# Editing a nanobody against the CRISPR protein Csm2

The target, the bacterial CRISPR system Cms protein Csm2: MTGNALSLNKQANELGQYFAQGGERDRLSSSQIRNVLDKLQRMKSFDLTKLQLLRPLLAYAAGRHGGKVKELQKISDQAIQMVQNDQHFVNFKNFFEAIVAYHRYHGGK

The starting nanobody: QVQLQESGGGLVQAGGSLRLSCAVSGIYVMFATTYWYRQAPGKQRELVAIIRINGRIKYADSAKGRFTISRDNTKNTVYLQMDNLKPEDTAVYYCNARFLFGQYWGQGTQVTVSS

Co-folded model of the target and the binder:
Amino acid sequence: MTGNALSLNKQANELGQYFAQGGERDRLSSSQIRNVLDKLQRMKSFDLTKLQLLRPLLAYAAGRHGGKVKELQKISDQAIQMVQNDQHFVNFKNFFEAIVAYHRYHGGK
Amino acid sequence: QVQLQESGGGLVQAGGSLRLSCAVSGIYVMFATTYWYRQAPGKQRELVAIIRINGRIKYADSAKGRFTISRDNTKNTVYLQMDNLKPEDTAVYYCNARFLFGQYWGQGTQVTVSS
Repeated sequence: MTGNALSLNKQANELGQYFAQGGERDRLSSSQIRNVLDKLQRMKSFDLTKLQLLRPLLAYAAGRHGGKVKELQKISDQAIQMVQNDQHFVNFKNFFEAIVAYHRYHGGK
Repeated sequence: QVQLQESGGGLVQAGGSLRLSCAVSGIYVMFATTYWYRQAPGKQRELVAIIRINGRIKYADSAKGRFTISRDNTKNTVYLQMDNLKPEDTAVYYCNARFLFGQYWGQGTQVTVSS
């Protein structure tokens, strides 16, 4: 699905830029979501149970850190609910990882 | 369930103005790319305006200087303000939103500009 991949990449770049903006207290730090990122990166294929378990981890990170972590939690929670098959999972995993990568590209820490 | 509902269309005299609304539920417009398209009878659907996640805006040449796209994140709604309307602007106007691997369309709202 070439059109989806191009669209997801562009969306991730724009979100990464948004998350890198603001003062140090407002901007996203990758350390705030490290646990979720690590768990996601270790998933090799679609696993509904493991994917659903990321949702409370995101909520915990959002509750603990506030700020833009809450917005990332909202986006990611909606995205996880849209994942219904292996292709959707690959797209979601790539999307989340791309947001983090573009966050760094745009000057985030 | 993602739903997009356009409103604000109608009959207006040339030179007049209309504001179209696209009310969105099920996704956040702040984190989606939203498009306005239009389609006149017998013609292909054409892009009118885009508002991107980062707030960057683009207009089709036919809309520049006359139309303004905007969004209200509090109401989860995207608008198209259309000024100095011309008979050529007569069409069904559609909003379209793209979030993740989904693309969503409204049912459209008719705009008719009389001379």

The site is almost entirely helical. One stretch of the target, from Asn4 to Tyr18, offers Leu8 and Leu15 among polar residues such as Lys10, Gln11 and Glu14. Another, from Glu71 to Phe95, includes the nonpolar Ile75, Ala79 and Met82. The nanobody reaches them with its binding loops, CDR1, CDR2 and CDR3.

All structures and effects on binding here are computed, not measured. Numbering runs sequentially along each chain rather than following an antibody scheme. Each variant is built on and compared with the current lead, initially the starting nanobody.

## Threonine 33 to valine, arginine 52 to glycine

Q: How does the nanobody fare with threonine 33 to valine in CDR1 and arginine 52 to glycine in CDR2?

A: Predicted affinity decreases, so the start remains the current lead. Arg52 lies against target Lys10 and Glu14, forming a salt bridge with the latter, while Thr33 only grazes Glu14. Neither replacement keeps a stable contact. The lost salt bridge is the likelier cause, though the edits are not separated.

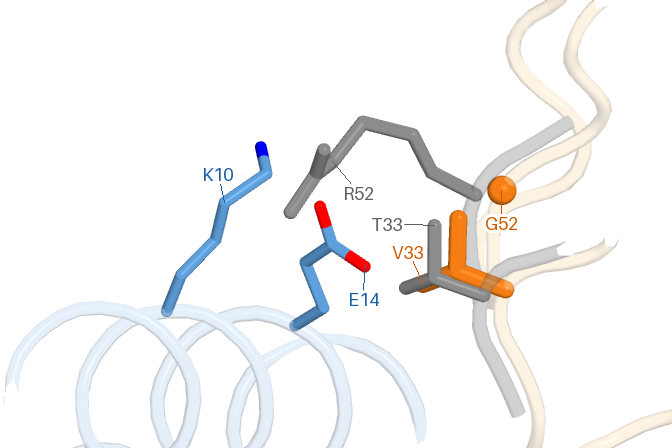
Arginine 52 to glycine and threonine 33 to valine near target Lys10 and Glu14, with old side chains gray, new ones orange and target residues blue. The close-ups each come from a single predicted structure, whose polar contacts are dashed; the discussion ignores those that don't recur across predictions.

## Methionine 30 to tyrosine

Q: What does methionine 30 to tyrosine do in CDR1?

A: It is predicted to weaken binding and is dropped. Met30 rests against target Tyr18, whereas the variant cannot be placed reliably on the target. A rigid ring may fit poorly where a flexible chain can adjust.

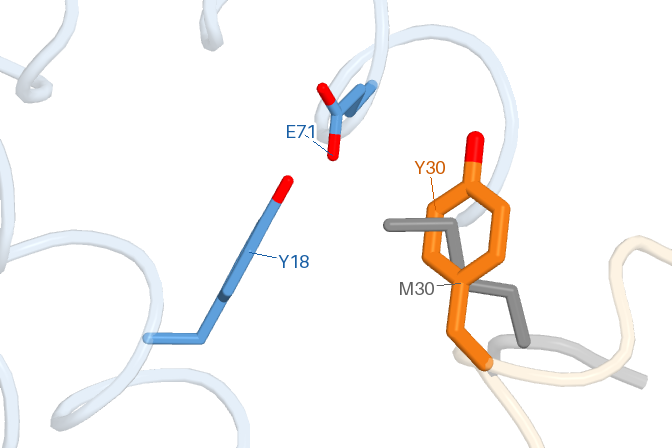
Methionine 30 to tyrosine, with target Tyr18 and Glu71.

## Asparagine 54 to aspartate, tyrosine 104 to serine

Q: What follows from asparagine 54 to aspartate in CDR2 with tyrosine 104 to serine in CDR3?

A: The result is a large predicted loss, and neither edit is kept. Asn54 sits against target Glu14, and Tyr104 brushes target Met82. The variant's binding geometry is uncertain. Aspartate could repel Glu14, but removing the tyrosine ring may also matter.

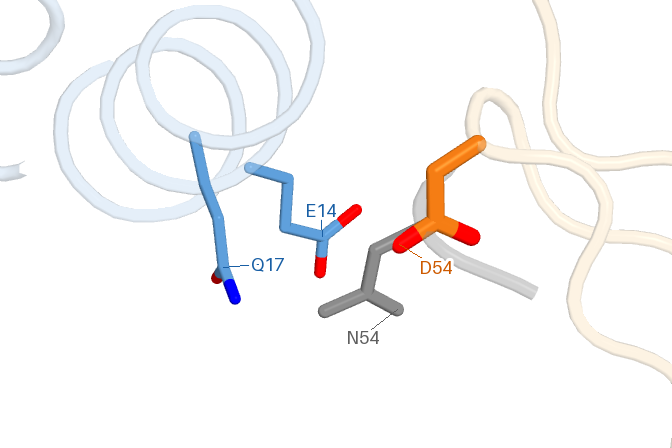
Asparagine 54 to aspartate, with target Glu14 and Gln17.

## Phenylalanine 101 to leucine

Q: How does phenylalanine 101 to leucine in CDR3 affect binding?

A: The edit is predicted to be harmful, so phenylalanine stays. Its ring meets target Met82, Val83, His88 and Asn91, while leucine reaches only target Leu8. New contacts elsewhere, including a hydrogen bond from binder Asn54 to target Gln17, do not compensate. The smaller side chain probably leaves this patch underfilled.

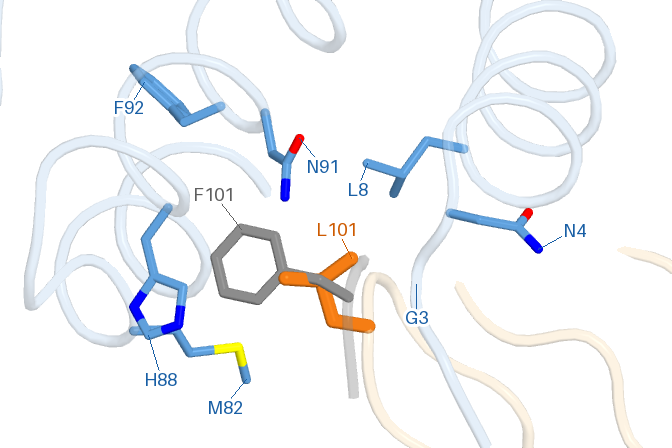
Phenylalanine 101 to leucine, with target Gly3, Asn4, Leu8, Met82, His88, Asn91 and Phe92.

## Isoleucine 53 to tryptophan

Q: What is the effect of isoleucine 53 to tryptophan in CDR2?

A: Predicted affinity falls, and the edit is set aside. Ile53 nestles against target Gln11, Glu14 and Leu15. Tryptophan yields no dependable model of the complex, perhaps because it is too bulky to lie against this helix.

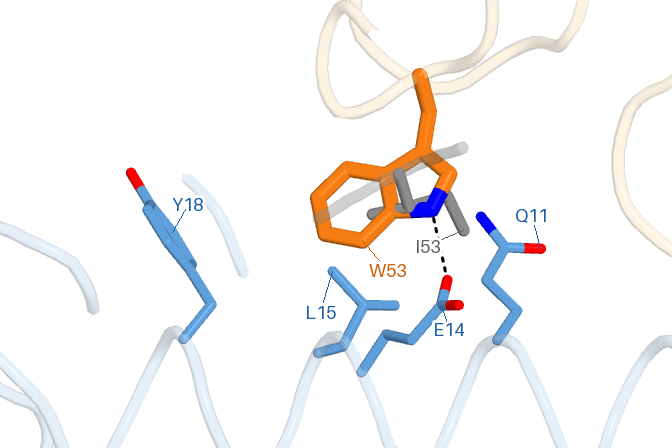
Isoleucine 53 to tryptophan, with target Gln11, Glu14, Leu15 and Tyr18.

## Tyrosine 28 to phenylalanine, arginine 52 to proline

Q: What comes of tyrosine 28 to phenylalanine in CDR1 plus arginine 52 to proline in CDR2?

A: Together they are predicted to weaken binding, leaving the current lead unchanged. Phe28 preserves the tyrosine's contacts with target Lys74 and Gln78. Pro52 loses the salt bridge and scarcely reaches target Glu14, making it the stronger suspect.

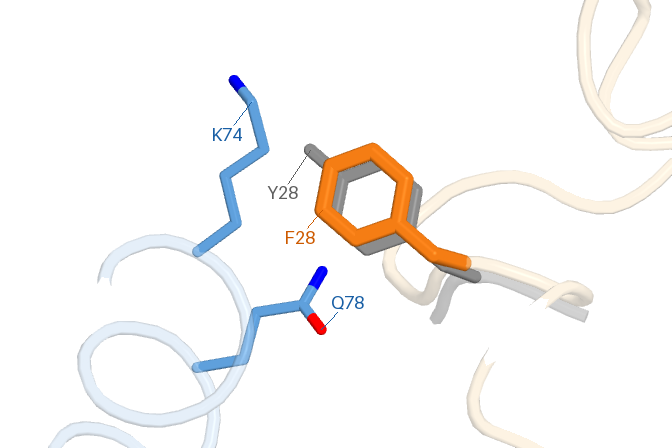
Tyrosine 28 to phenylalanine, with target Lys74 and Gln78.

## Asparagine 54 to leucine, arginine 98 to asparagine

Q: How do asparagine 54 to leucine in CDR2 and arginine 98 to asparagine in CDR3 perform?

A: They bring a predicted gain, and this variant becomes the current lead. Where Asn54 touches target Glu14, Leu54 reaches target Tyr18, whose ring suits a nonpolar neighbour. Arg98 only skims target Ser7 and Gln11, but the shorter Asn98 hydrogen-bonds to both. Binder Phe99 also picks up target Ala79. Either edit, or both, could be responsible.

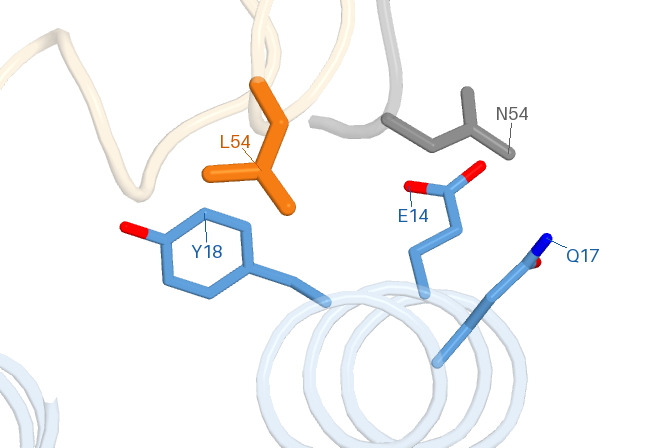
Asparagine 54 to leucine, with target Glu14, Gln17 and Tyr18.

## Phenylalanine 99 to valine

Q: What happens with phenylalanine 99 to valine in CDR3?

A: Predicted affinity decreases sharply, and the edit is discarded. Phe99 spreads over target Ile75, Gln78, Ala79 and Met82; with valine, the nanobody finds no convincing placement. Valine is presumably too small to cover this largely hydrophobic surface.

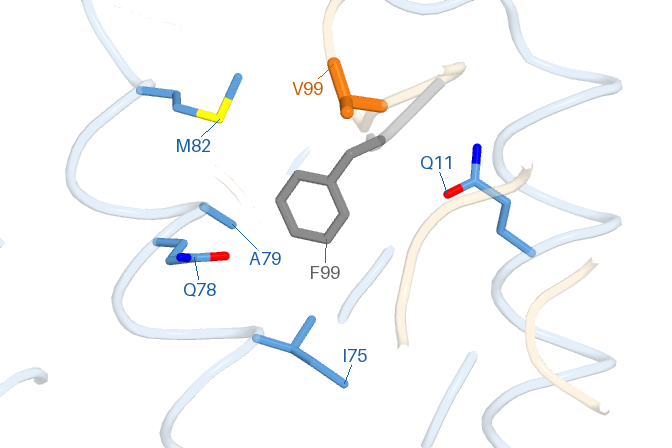
Phenylalanine 99 to valine, with target Gln11, Ile75, Gln78, Ala79 and Met82.

## Glycine 26 to proline, arginine 52 to methionine

Q: Where do glycine 26 to proline in CDR1 and arginine 52 to methionine in CDR2 leave the design?

A: The pair is predicted to be harmful and is not carried forward. Pro26 retains the backbone hydrogen bond to target Gln78. Met52, long but uncharged, loses the salt bridge and only brushes target Lys10 and Glu14. Binder Asn98 and Phe99 also let go of target Gln11 and Ala79, respectively. Length alone seems not to replace arginine's charge.

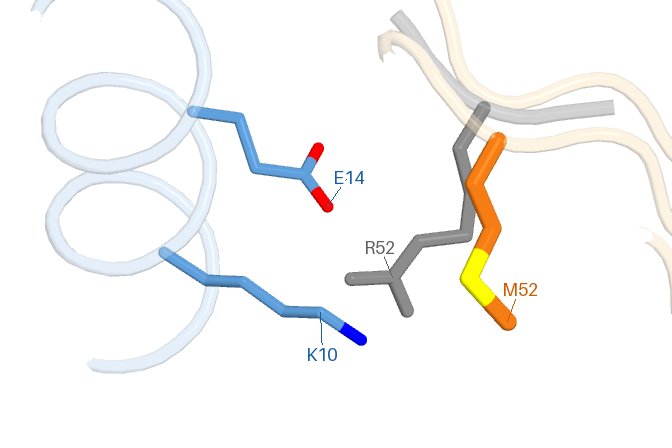
Arginine 52 to methionine, with target Lys10 and Glu14.

## Isoleucine 53 to threonine

Q: What does isoleucine 53 to threonine do in CDR2?

A: It is predicted to weaken binding greatly, so isoleucine stays. Threonine gains a hydrogen bond to target Glu14 but gives up isoleucine's close fit against target Gln11, Glu14 and Leu15. That nonpolar contact appears to be worth much more than the new bond.

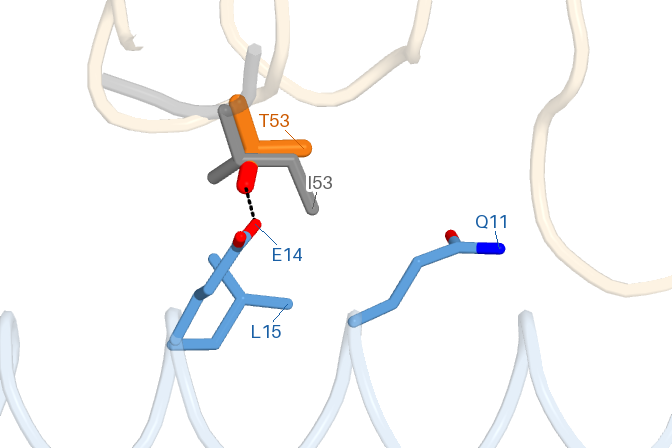
Isoleucine 53 to threonine, with target Gln11, Glu14 and Leu15.

## Arginine 56 to lysine, glycine 102 to asparagine

Q: How does binding respond to arginine 56 to lysine in CDR2 and glycine 102 to asparagine in CDR3?

A: The edits are predicted to be harmless but bring no gain, so the current lead stands. Neither residue at 56 engages the target consistently, and either residue at 102 just grazes target Met82. Both positions seem peripheral, although binder Phe99 does lose target Ala79.

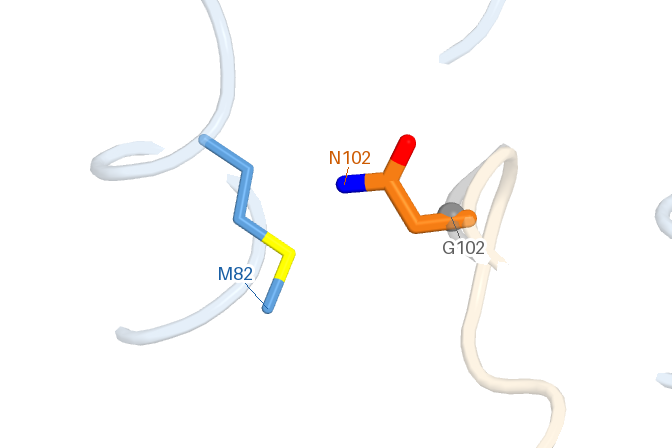
Glycine 102 to asparagine, with target Met82.

## Phenylalanine 101 to tryptophan

Q: What is the outcome of phenylalanine 101 to tryptophan in CDR3?

A: Predicted affinity increases, making this the current lead. Here phenylalanine contacts target Met82, His88 and Asn91. Tryptophan keeps these and adds target Leu8, Val83 and Phe92, while binder Phe99 slips off target Ala79. Taken with the leucine variant, this suggests a roomy patch that rewards a broad aromatic surface.

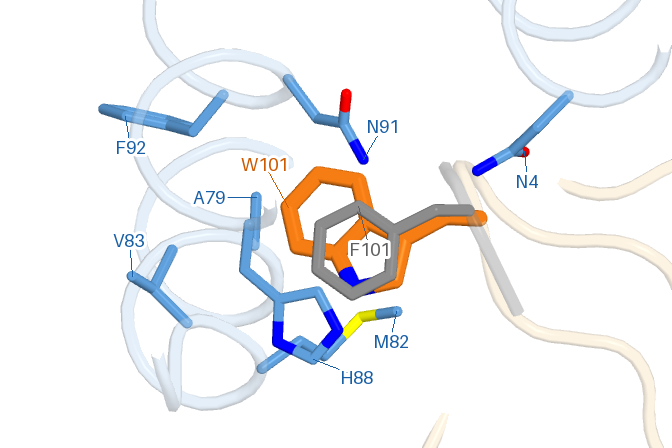
Phenylalanine 101 to tryptophan, with target Asn4, Ala79, Met82, Val83, His88, Asn91 and Phe92.

## Glycine 26 to aspartate, leucine 54 to isoleucine

Q: What results from glycine 26 to aspartate in CDR1 with leucine 54 to isoleucine in CDR2?

A: Predicted affinity is about the same, and the edits are not adopted. Asp26 keeps the backbone hydrogen bond to target Gln78, which needs no particular side chain. Leu54 by now touches target Glu14, Gln17 and Tyr18, and Ile54 retains only Glu14. Reaching Tyr18 from this position may therefore be dispensable.

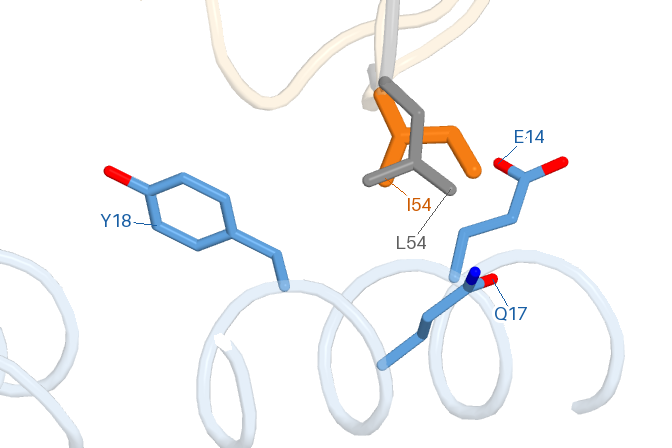
Leucine 54 to isoleucine, with target Glu14, Gln17 and Tyr18.

## Asparagine 98 to phenylalanine, leucine 100 to isoleucine

Q: How do asparagine 98 to phenylalanine and leucine 100 to isoleucine, both in CDR3, fare?

A: They give a predicted loss and are dropped. Ile100 matches leucine's contacts with target Leu8, Ala79, Met82 and Phe95, and its backbone hydrogen bond to target Gln11. Phe98 leans on target Ser7 but loses asparagine's hydrogen bonds to Ser7 and Gln11. That probably outweighs binder Phe31's added contacts with target Leu15 and Tyr18, though isoleucine's branching could contribute.

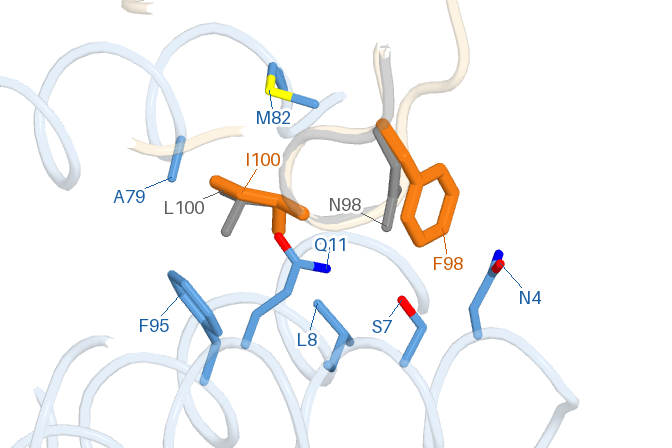
Leucine 100 to isoleucine and asparagine 98 to phenylalanine, with target Asn4, Ser7, Leu8, Gln11, Ala79, Met82 and Phe95.

## Isoleucine 27 to leucine, asparagine 98 to glutamate

Q: What do isoleucine 27 to leucine in CDR1 and asparagine 98 to glutamate in CDR3 do?

A: They are predicted to strengthen binding, and the variant becomes the current lead. The contacts do not explain why. Leu27 touches target Gln78 more lightly than isoleucine does, and Glu98 keeps the hydrogen bond to target Ser7 but not the one to Gln11. Neither edit can be credited alone.

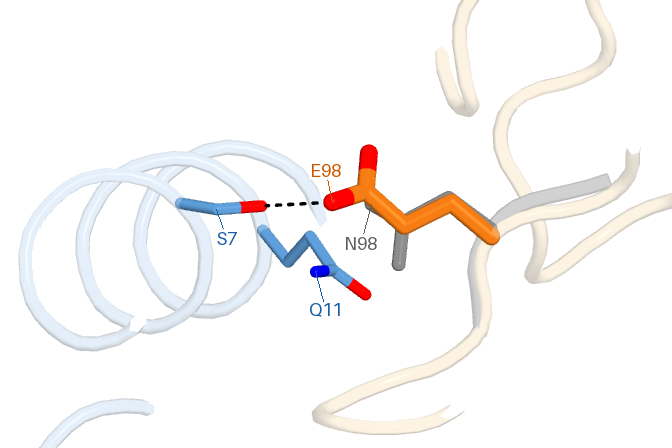
Asparagine 98 to glutamate, with target Ser7 and Gln11.

## Methionine 30 to lysine, threonine 33 to proline

Q: What is the effect of methionine 30 to lysine and threonine 33 to proline, both in CDR1?

A: Binding is predicted to be essentially unchanged, so the current lead remains. Lys30 lies along target Tyr18 as methionine does, adding a hydrogen bond to it and a salt bridge to target Glu71. Pro33 trades a faint touch on target Glu14 for contact with Gln11. The cost of shedding water from the lysine may offset its new bonds.

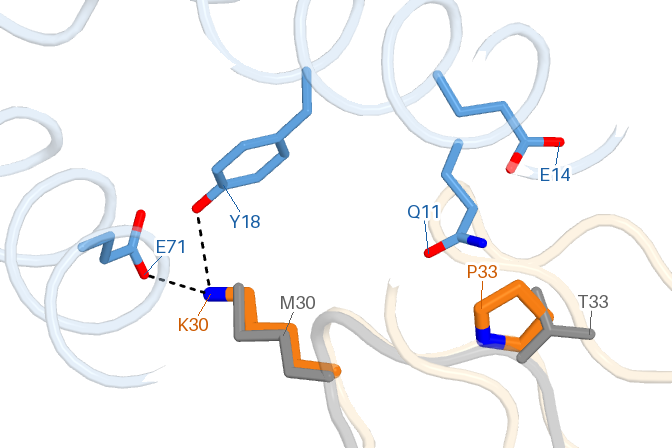
Methionine 30 to lysine and threonine 33 to proline, with target Gln11, Glu14, Tyr18 and Glu71.

## Isoleucine 53 to threonine in the current lead

Q: How does isoleucine 53 to threonine behave in this later background?

A: It again causes a large predicted loss and is rejected. Isoleucine's snug contact with target Gln11, Glu14 and Leu15 dwindles to a graze of the latter two. The repeat supports a need for nonpolar bulk here.

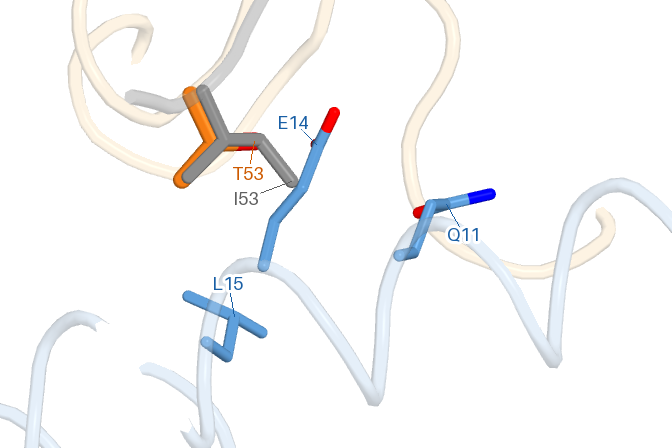
Isoleucine 53 to threonine, with target Gln11, Glu14 and Leu15.

## Threonine 33 to proline, arginine 52 to serine

Q: What comes of threonine 33 to proline in CDR1 with arginine 52 to serine in CDR2?

A: Predicted affinity decreases, and the current lead holds. Pro33 again meets target Gln11. Ser52 hydrogen-bonds to target Glu14, as do the backbones of binder Ile53 and Leu54, but the salt bridge is gone. Since Pro33 is tolerated alongside Lys30, losing arginine is the likelier cause.

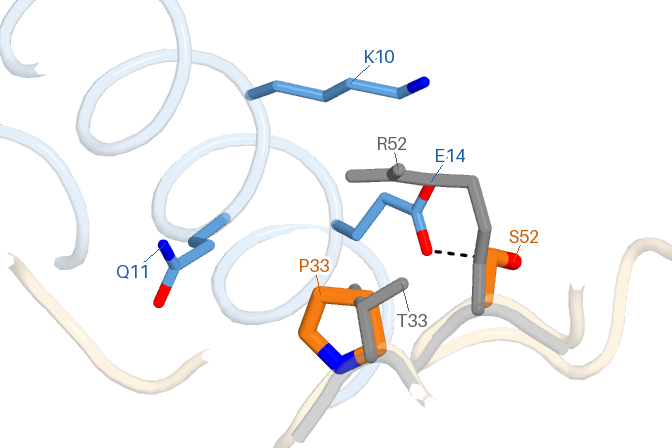
Arginine 52 to serine and threonine 33 to proline, with target Lys10, Gln11 and Glu14.

## The final design

The best design overall is the variant that introduces Leu27 and Glu98: QVQLQESGGGLVQAGGSLRLSCAVSGLYVMFATTYWYRQAPGKQRELVAIIRILGRIKYADSAKGRFTISRDNTKNTVYLQMDNLKPEDTAVYYCNAEFLWGQYWGQGTQVTVSS

Relative to the start, it carries isoleucine 27 to leucine, asparagine 54 to leucine, arginine 98 to glutamate and phenylalanine 101 to tryptophan. Its predicted binding is far stronger, and its interface is modelled with confidence.

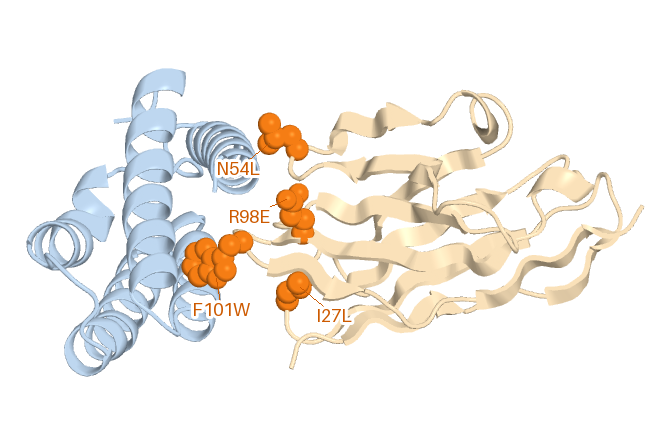
The whole final complex, with the target pale blue, the binder pale orange and side chains that differ from the start as orange spheres.

## What this target wants from a binder

The predictions favor a hydrophobic CDR3 gathered around target Met82: phenylalanine at 99 over target Ile75, leucine at 100 against target Leu8 and Phe95, and tryptophan at 101 reaching target Val83 and Phe92. Beside these, position 98 appears to suit a polar side chain that hydrogen-bonds to target Ser7.

In CDR2, they favor isoleucine at 53 against target Leu15 and arginine at 52 paired with target Glu14, despite the nearby positive charge of target Lys10. Every variant lacking that arginine shows a predicted loss, though each carries a second edit. Position 54 accepts leucine or isoleucine, and CDR1 position 30 a flexible chain beside target Tyr18.

The predictions argue against shrinking 99 or 101, placing threonine or tryptophan at 53, or putting tyrosine at 30. With less certainty, they also disfavor aspartate at 54 and phenylalanine at 98.